Shaping a minibinder against an ArnR1-like winged helix protein

How can a binder cover greasy side chains while satisfying the charged and polar groups beside them? That is the problem at this site on an ArnR1-like winged helix-turn-helix domain-containing protein from Chlamydiota. The structures and effects on binding described here are a prediction model's presumably sensible guesses, and none has been measured.

Target sequence: MSHKAHTADERFIICAYQALEALNDKEAPLNFYQVGEKAGITHKGVKAICKLLIQANFIKKISDEEIYLTQNGEQLALRLLDE

Starting binder, 94 residues: SREEKIIEEIENLLKKVVNAPEVDEKEYEKIKKEIKKILKKNKVSEIDRNIIKWKAIRFVAKEDGIDIEKLEDYSEDAKEKLEKFIKMLNIALQ

The two are predicted to dock like this:
């Protein structure tokens, strides 16, 4: 049973993973503003959250608006969903 | 949990440098060595190292009164200590 009491950055990682599942492509580029919107994160907040997640190697930035979810990010998402 | 105990131990070490008014290079070196020792003792995986770094940054920011979800709203002077701390963590948790 998953918990809904995740922090904004945890929600971002979960939503990114779920977007990739929906695309059936774990390596698809994702628009991080769109991911943030689904996670309930403001436009300014999502940029700051992505910066932290890049530092932790959970995502990699491709462009001004796109990211990849790393293997570490996928594993974090799976751990969060299993909680 | 095991991860929670490791994170707590690291946070206790970090309190020594977060509460100091200035960056002390000798103290930073001690903290880096202690963190590396904790990681080796507990055989911390790469994914867990990244989780620990992430939580450690959030902890230090909170102690400094910085909301990491609003980092772009702070001046560079207000973020200076946090930025130096992130550099130290990148080395310690590699």
């Amino acid at each position: 049973m998953s918990h809904k009491a995740h922090t904004a950055d945890e929600r971002f990682i979960i939503c990114a993973y779920q977007a990739l599942e929906a695309l059936n492509d774990k390596e698809a580029p994702l628009n991080f503003y769109q991911v943030g919107e689904k996670a309930g994160i403001t436009h300014k907040g999502v940029k700051a959250i992505c910066k932290l997640l890049i530092q932790a190697n959970f995502i990699k930035k491709i462009s001004d608006e796109e990211i990849y979810l790393t293997q570490n990010g996928e594993q974090l998402a799976l751990r969060l969903l299993d909680e | 949990s095991r991860e929670e105990k490791i994170i707590e131990e690291i946070e206790n070490l970090l309190k020594k440098v977060v509460n100091a008014p200035e960056v002390d290079e000798k103290e930073y070196e001690k903290i880096k060595k202690e963190i590396k020792k904790i990681l080796k003792k507990n055989k911390v995986s790469e994914i867990d190292r990244n989780i620990i770094k992430w939580k450690a940054i959030r902890f230090v920011a909170k102690e400094d009164g910085i909301d990491i979800e609003k980092l772009e709203d702070y001046s560079e002077d207000a973020k200076e200590k946090l930025e130096k701390f992130i550099k130290m963590l990148n080395i310690a948790l590699q």

Each variant is made from, and compared with, the best design so far, called the incumbent.

What does W54V do? In the binder's third helix, Trp54 hydrogen-bonds to target Asp9 and touches Glu10, Leu52, Phe58 and Leu76.

Prediction: The substitution is expected to help, and the variant becomes the incumbent. Valine keeps only target Leu52 and Phe58, while binder Asn50 gains a hydrogen bond to the backbone of target Ala56. A smaller side chain may let the helix settle closer.

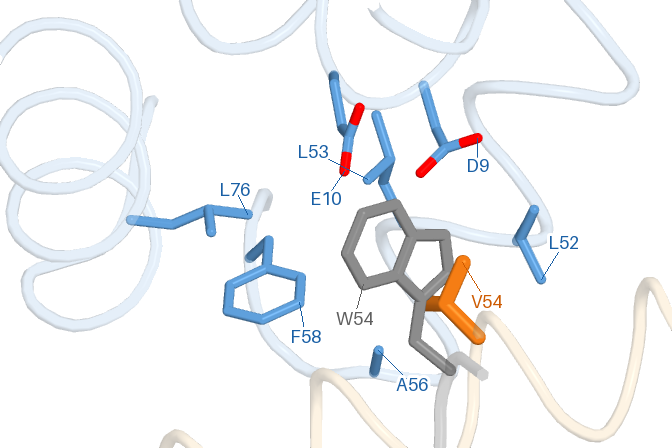
W54V near target Asp9, Leu52 and Phe58, with the old side chain gray, the new one orange and target residues blue. Only one of the repeated predictions is pictured each time, with dashes for its possible hydrogen bonds; a bond that most other predictions lack is treated as absent in the text.

How does E69Y fare? Glu69, in a binder loop, grazes target Ala8, Gly45 and Ile49.

Prediction: The modelled interaction gets weaker, so Glu69 stays. Tyrosine rests against target Ala8 and Ile49 and hydrogen-bonds to Asp9, but binder Glu72 loses target Lys47. Accommodating the ring may displace the loop.

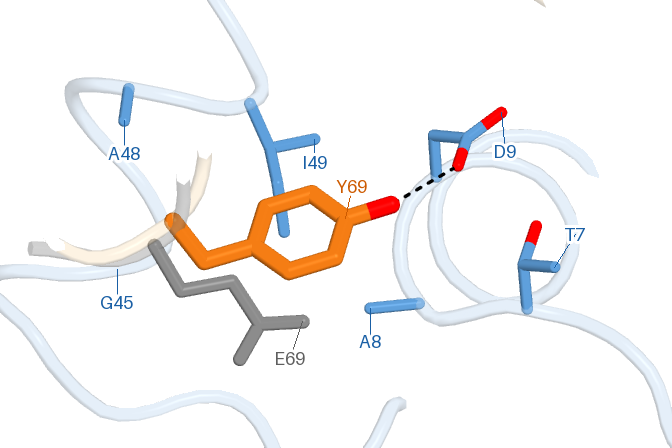
E69Y beside target Ala8, Asp9 and Ile49.

What about I86Q? Ile86, in the binder's fourth helix, only brushes target Gln55.

Prediction: This is a far better predicted binder and takes over as incumbent. Gln86 hydrogen-bonds to target Gln55, whose amide probably prefers a polar partner to a hydrocarbon.

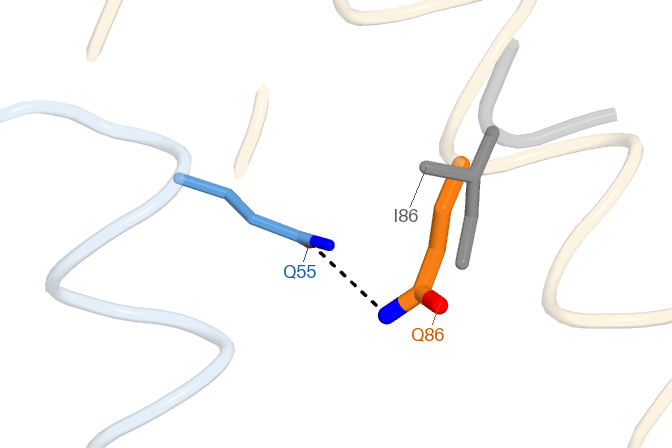
I86Q beside target Gln55.

What happens with I47L/I51W? In the binder's third helix, Ile47 lies against target Gln75 and Arg79, and Ile51 against target Leu76.

Prediction: Predicted binding is essentially unchanged, and neither substitution is kept. Leu47 touches target Phe58, Asn72, Gln75 and Leu76, while Trp51 spans target Asp9, Glu10, Phe58 and Leu76. The wider coverage brings no net gain, though the two substitutions could be offsetting each other.

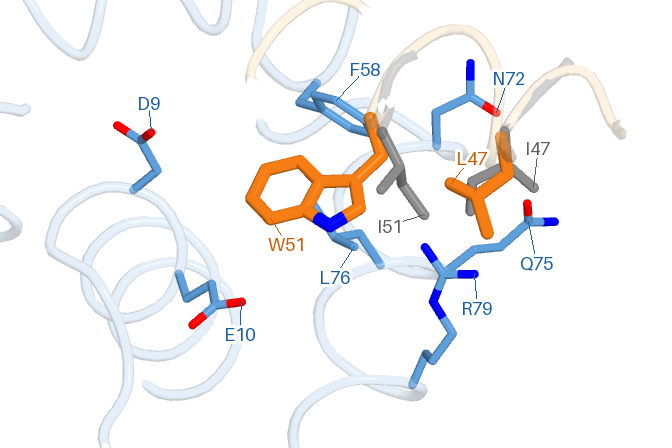
I47L/I51W with target Phe58, Gln75, Leu76 and Arg79.

Does E3D matter? Glu3, in the binder's first helix, makes glancing contact with target Arg79.

Prediction: It is expected to hurt greatly, and Glu3 stays. Asp3 has no stable target contact. Binder Val54 picks up target Asp9, while binder Lys53 loses its hydrogen bond to the backbone of target Gln55. That loss may contribute, but the contacts do not explain how so peripheral a change causes it.

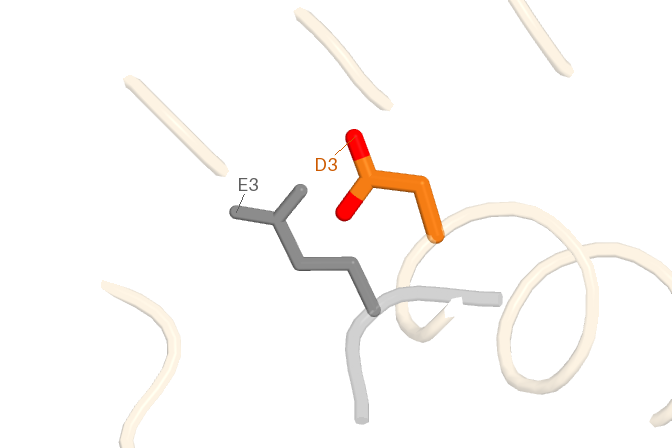
E3D, with the old binder laid onto the new pose and no target residue close enough to draw.

How does E3L/Y28L compare? Binder Glu3 skims target Arg79, and Tyr28, in the binder's second helix, has no lasting contact with the target.

Prediction: Predicted binding is improved, and both substitutions pass into the incumbent. Neither leucine holds onto the target, but binder Lys55 gains a salt bridge to target Glu10. The effect is presumably indirect and cannot be assigned to either substitution alone.

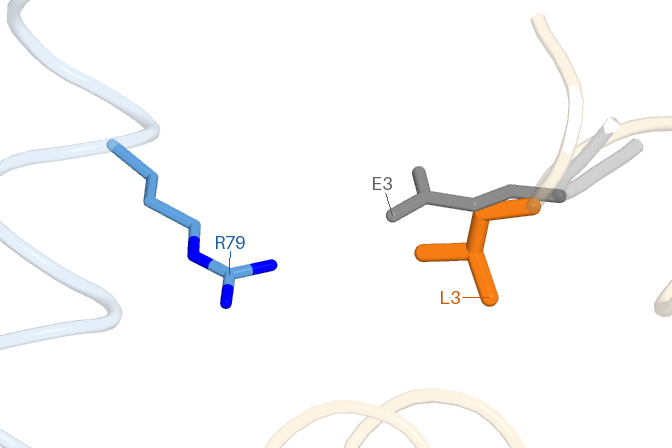
E3L with target Arg79.

What follows from I47V, which shortens the binder isoleucine lying against target Gln75 and Arg79?

Prediction: The variant is a poorer predicted binder and is set aside. Val47 touches target Asn72 and Gln75 but not Arg79, and binder Glu46 gains a hydrogen bond to target Asn72. Isoleucine's extra carbon may provide useful reach toward the arginine.

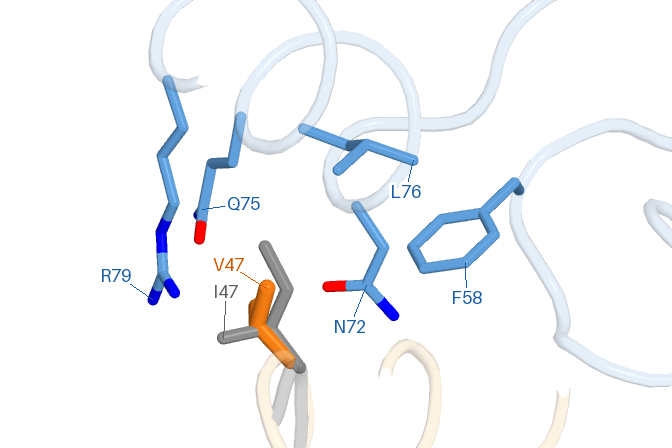
I47V among target Asn72, Gln75 and Arg79.

And I51L, which moves the branch point of the binder side chain resting on target Leu76?

Prediction: This is predicted to weaken binding, so Ile51 remains. Leucine only grazes target Phe58, Leu76 and Arg79, and binder Ile47 loses target Arg79. Since the two side chains are isomers, shape is the likely cause.

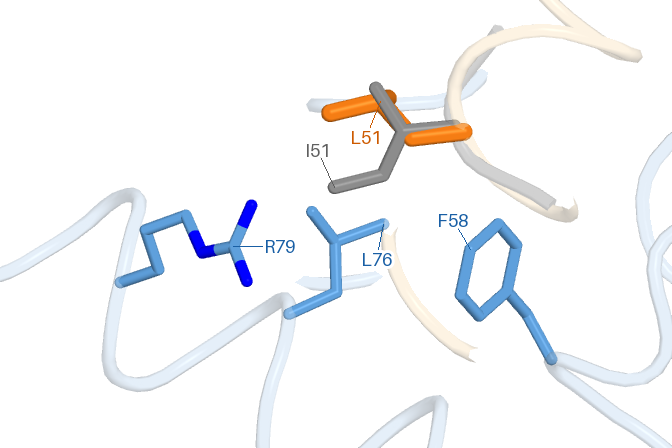
I51L near target Phe58, Leu76 and Arg79.

What does E11K/E76F bring? Neither Glu11, in the binder's first helix, nor Glu76, in its fourth, consistently meets the target.

Prediction: Predicted binding is reduced, and both glutamates stay. The new residues also lack stable target contacts. Elsewhere, despite some added packing, binder Ile47 loses target Arg79 and binder Lys53 loses its bond to the target Gln55 backbone. The binder may shift, but the responsible substitution is unclear.

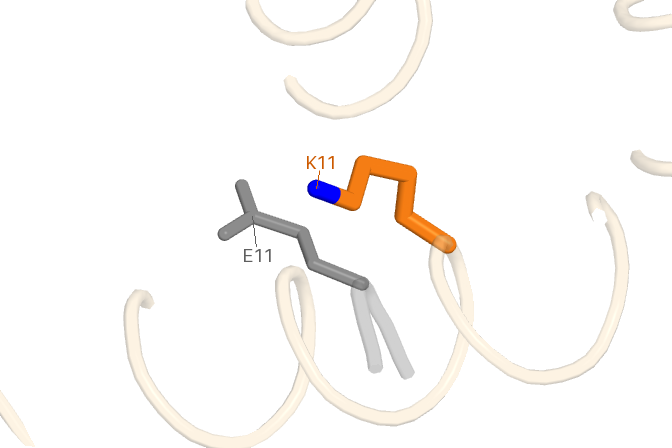
E11K, with the old binder laid onto the new pose and no target residue within drawing range.

What is the effect of I47T, which puts a hydroxyl group where binder Ile47 meets target Gln75 and Arg79?

Prediction: The modelled interaction gets much weaker, and Ile47 is retained. Threonine hydrogen-bonds to target Asn72 and Gln75 but gives up isoleucine's packing. Because the similarly sized valine costs less, nonpolar surface seems to matter here as well as reach.

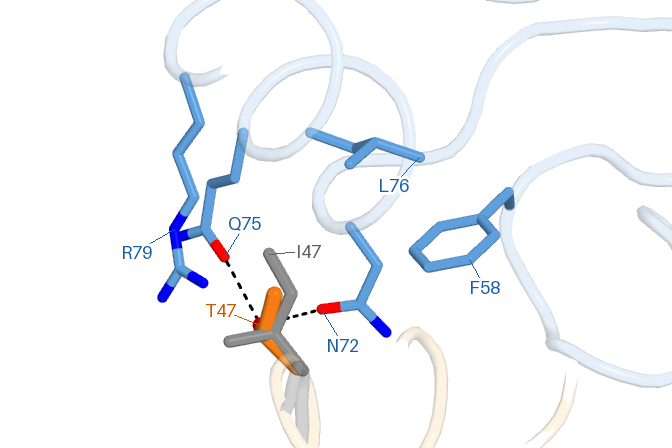
I47T among target Asn72, Gln75 and Arg79.

How about K53Q? Lys53, in the binder's third helix, hydrogen-bonds to the backbone of target Gln55.

Prediction: Predicted binding is about the same, and the incumbent stands. Gln53 trades that bond for contact with target Ala56, while binder Val54 and Leu71 pick up target Asp9 and Ala48, respectively. These contacts may compensate, suggesting that the bond is replaceable.

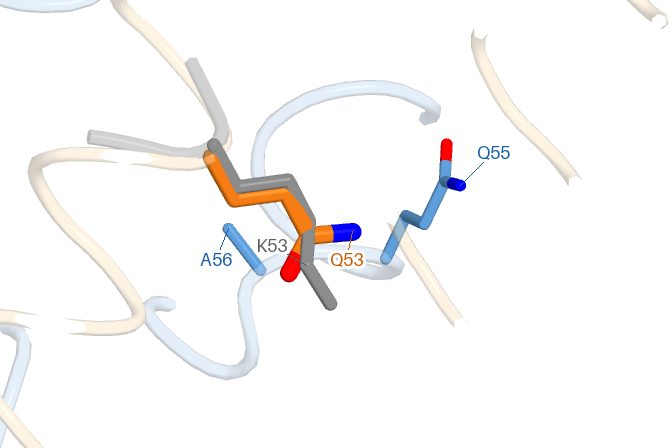
K53Q beside target Gln55 and Ala56.

What comes of V54F? Binder Val54 sits against target Leu52 and Phe58.

Prediction: The substitution is predicted to weaken binding sharply and is dropped. The ring reaches target Asp9, Glu10, Phe58 and Leu76, much as tryptophan does, and binder Asn50 and Lys53 both lose their hydrogen bonds to the target backbone. Aromatic bulk probably props the helix away.

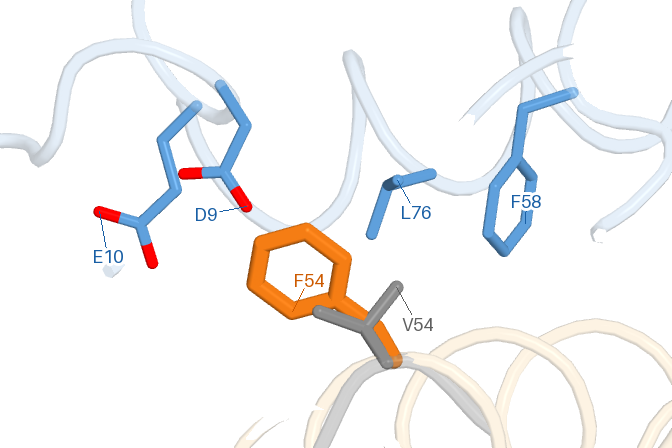
V54F near target Asp9, Glu10, Phe58 and Leu76, with the old binder laid onto the new pose.

Where does D48Q/N50W lead? In the binder's third helix, Asp48 forms a salt bridge with target Arg79, while Asn50 touches target Ala56 and Phe58 and hydrogen-bonds to the alanine's backbone.

Prediction: This is a far poorer predicted binder, and the incumbent holds. The variant cannot be placed reliably on the target, so its contacts are unknown. Losing the charge pair, crowding in a tryptophan, or both could be responsible.

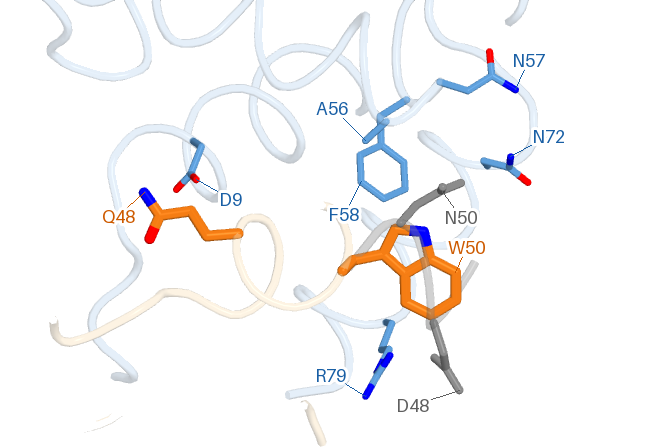
D48Q/N50W with target Ala56, Phe58 and Arg79.

What does V54L change? It adds one carbon to the binder valine touching target Leu52 and Phe58.

Prediction: It is expected to hurt, so Val54 stays. Leucine keeps both contacts and adds target Asp9 and Leu53. With leucine, phenylalanine and tryptophan all trailing valine, this spot appears to have room only for a compact side chain.

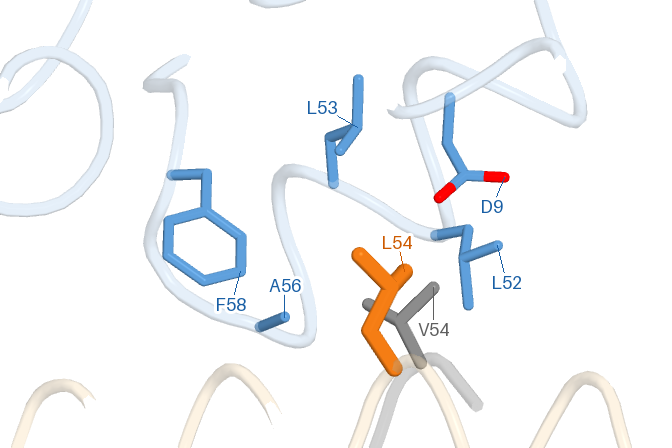
V54L among target Asp9, Leu52, Leu53 and Phe58.

How does I68E turn out? Ile68, in a binder loop, lightly contacts target Ala48, Ile49 and Leu52.

Prediction: Predicted binding is greatly reduced, and Ile68 is kept. Glutamate still brushes target Ala48 and Leu52, but binder Glu69 loses target Ala8 and Ile49. A charge beside this nonpolar patch is probably costly and may unsettle the loop.

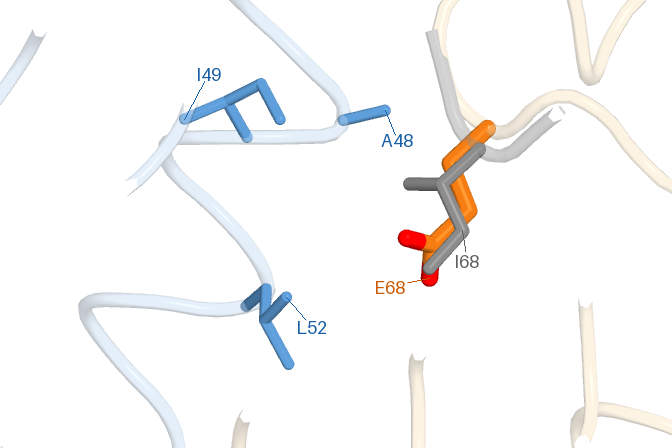
I68E near target Ala48, Ile49 and Leu52.

What about I51F, which places a ring where binder Ile51 meets target Leu76?

Prediction: The modelled interaction gets far weaker, and the variant is not kept. Phe51 still touches target Leu76, but binder Ile47 loses target Arg79, as it does with I51L. Fit seems a likelier cause than size alone, since tryptophan is tolerated here alongside I47L.

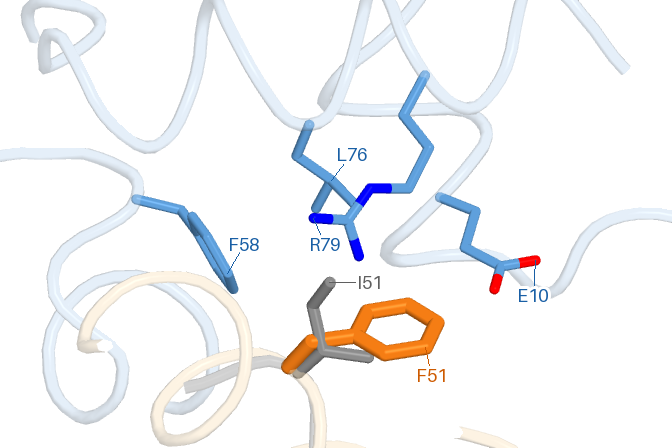
I51F near target Phe58, Leu76 and Arg79.

Which design comes out best? The incumbent carrying E3L/Y28L/W54V/I86Q is a far better predicted binder than the start, and its interface is modelled with confidence.

Final sequence: SRLEKIIEEIENLLKKVVNAPEVDEKELEKIKKEIKKILKKNKVSEIDRNIIKVKAIRFVAKEDGIDIEKLEDYSEDAKEKLEKFQKMLNIALQ

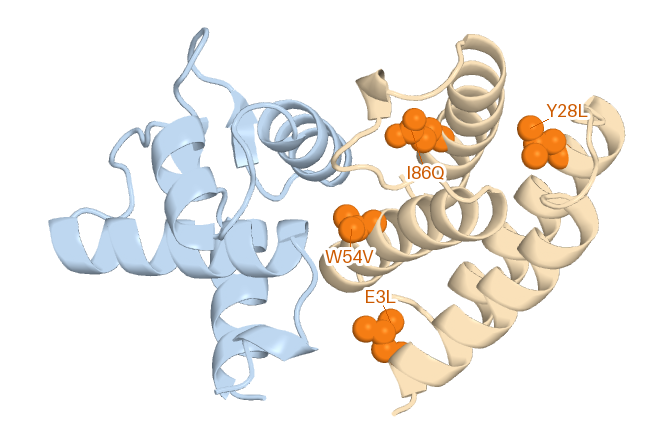
The whole final complex, with the target pale blue, the binder pale orange and side chains that differ from the start as orange spheres.

What does this target want from a binder? The predictions favor an interface carried by the third helix, with closely fitted aliphatic side chains: compact Val54 against target Leu52 and Phe58, Ile51 against target Leu76, and Ile47 along target Gln75 and Arg79. They also favor a nonpolar residue at binder position 68 and an amide at position 86, facing target Gln55.

Around this core, the favored design hydrogen-bonds to the target backbone through Asn50 and Lys53, though glutamine serves about as well at position 53. Binder Asp48, Lys55, Arg58 and Asp73 pair with target Arg79, Glu10, Asp9 and Lys44, respectively, although no variant isolates these salt bridges.

The predictions disfavor extra bulk at binder position 54, leucine or phenylalanine at 51, a shorter or polar residue at 47, glutamate at 68, tyrosine at 69, aspartate at 3, and the pairs D48Q/N50W and E11K/E76F. Touching more of the target does not in itself improve predicted binding.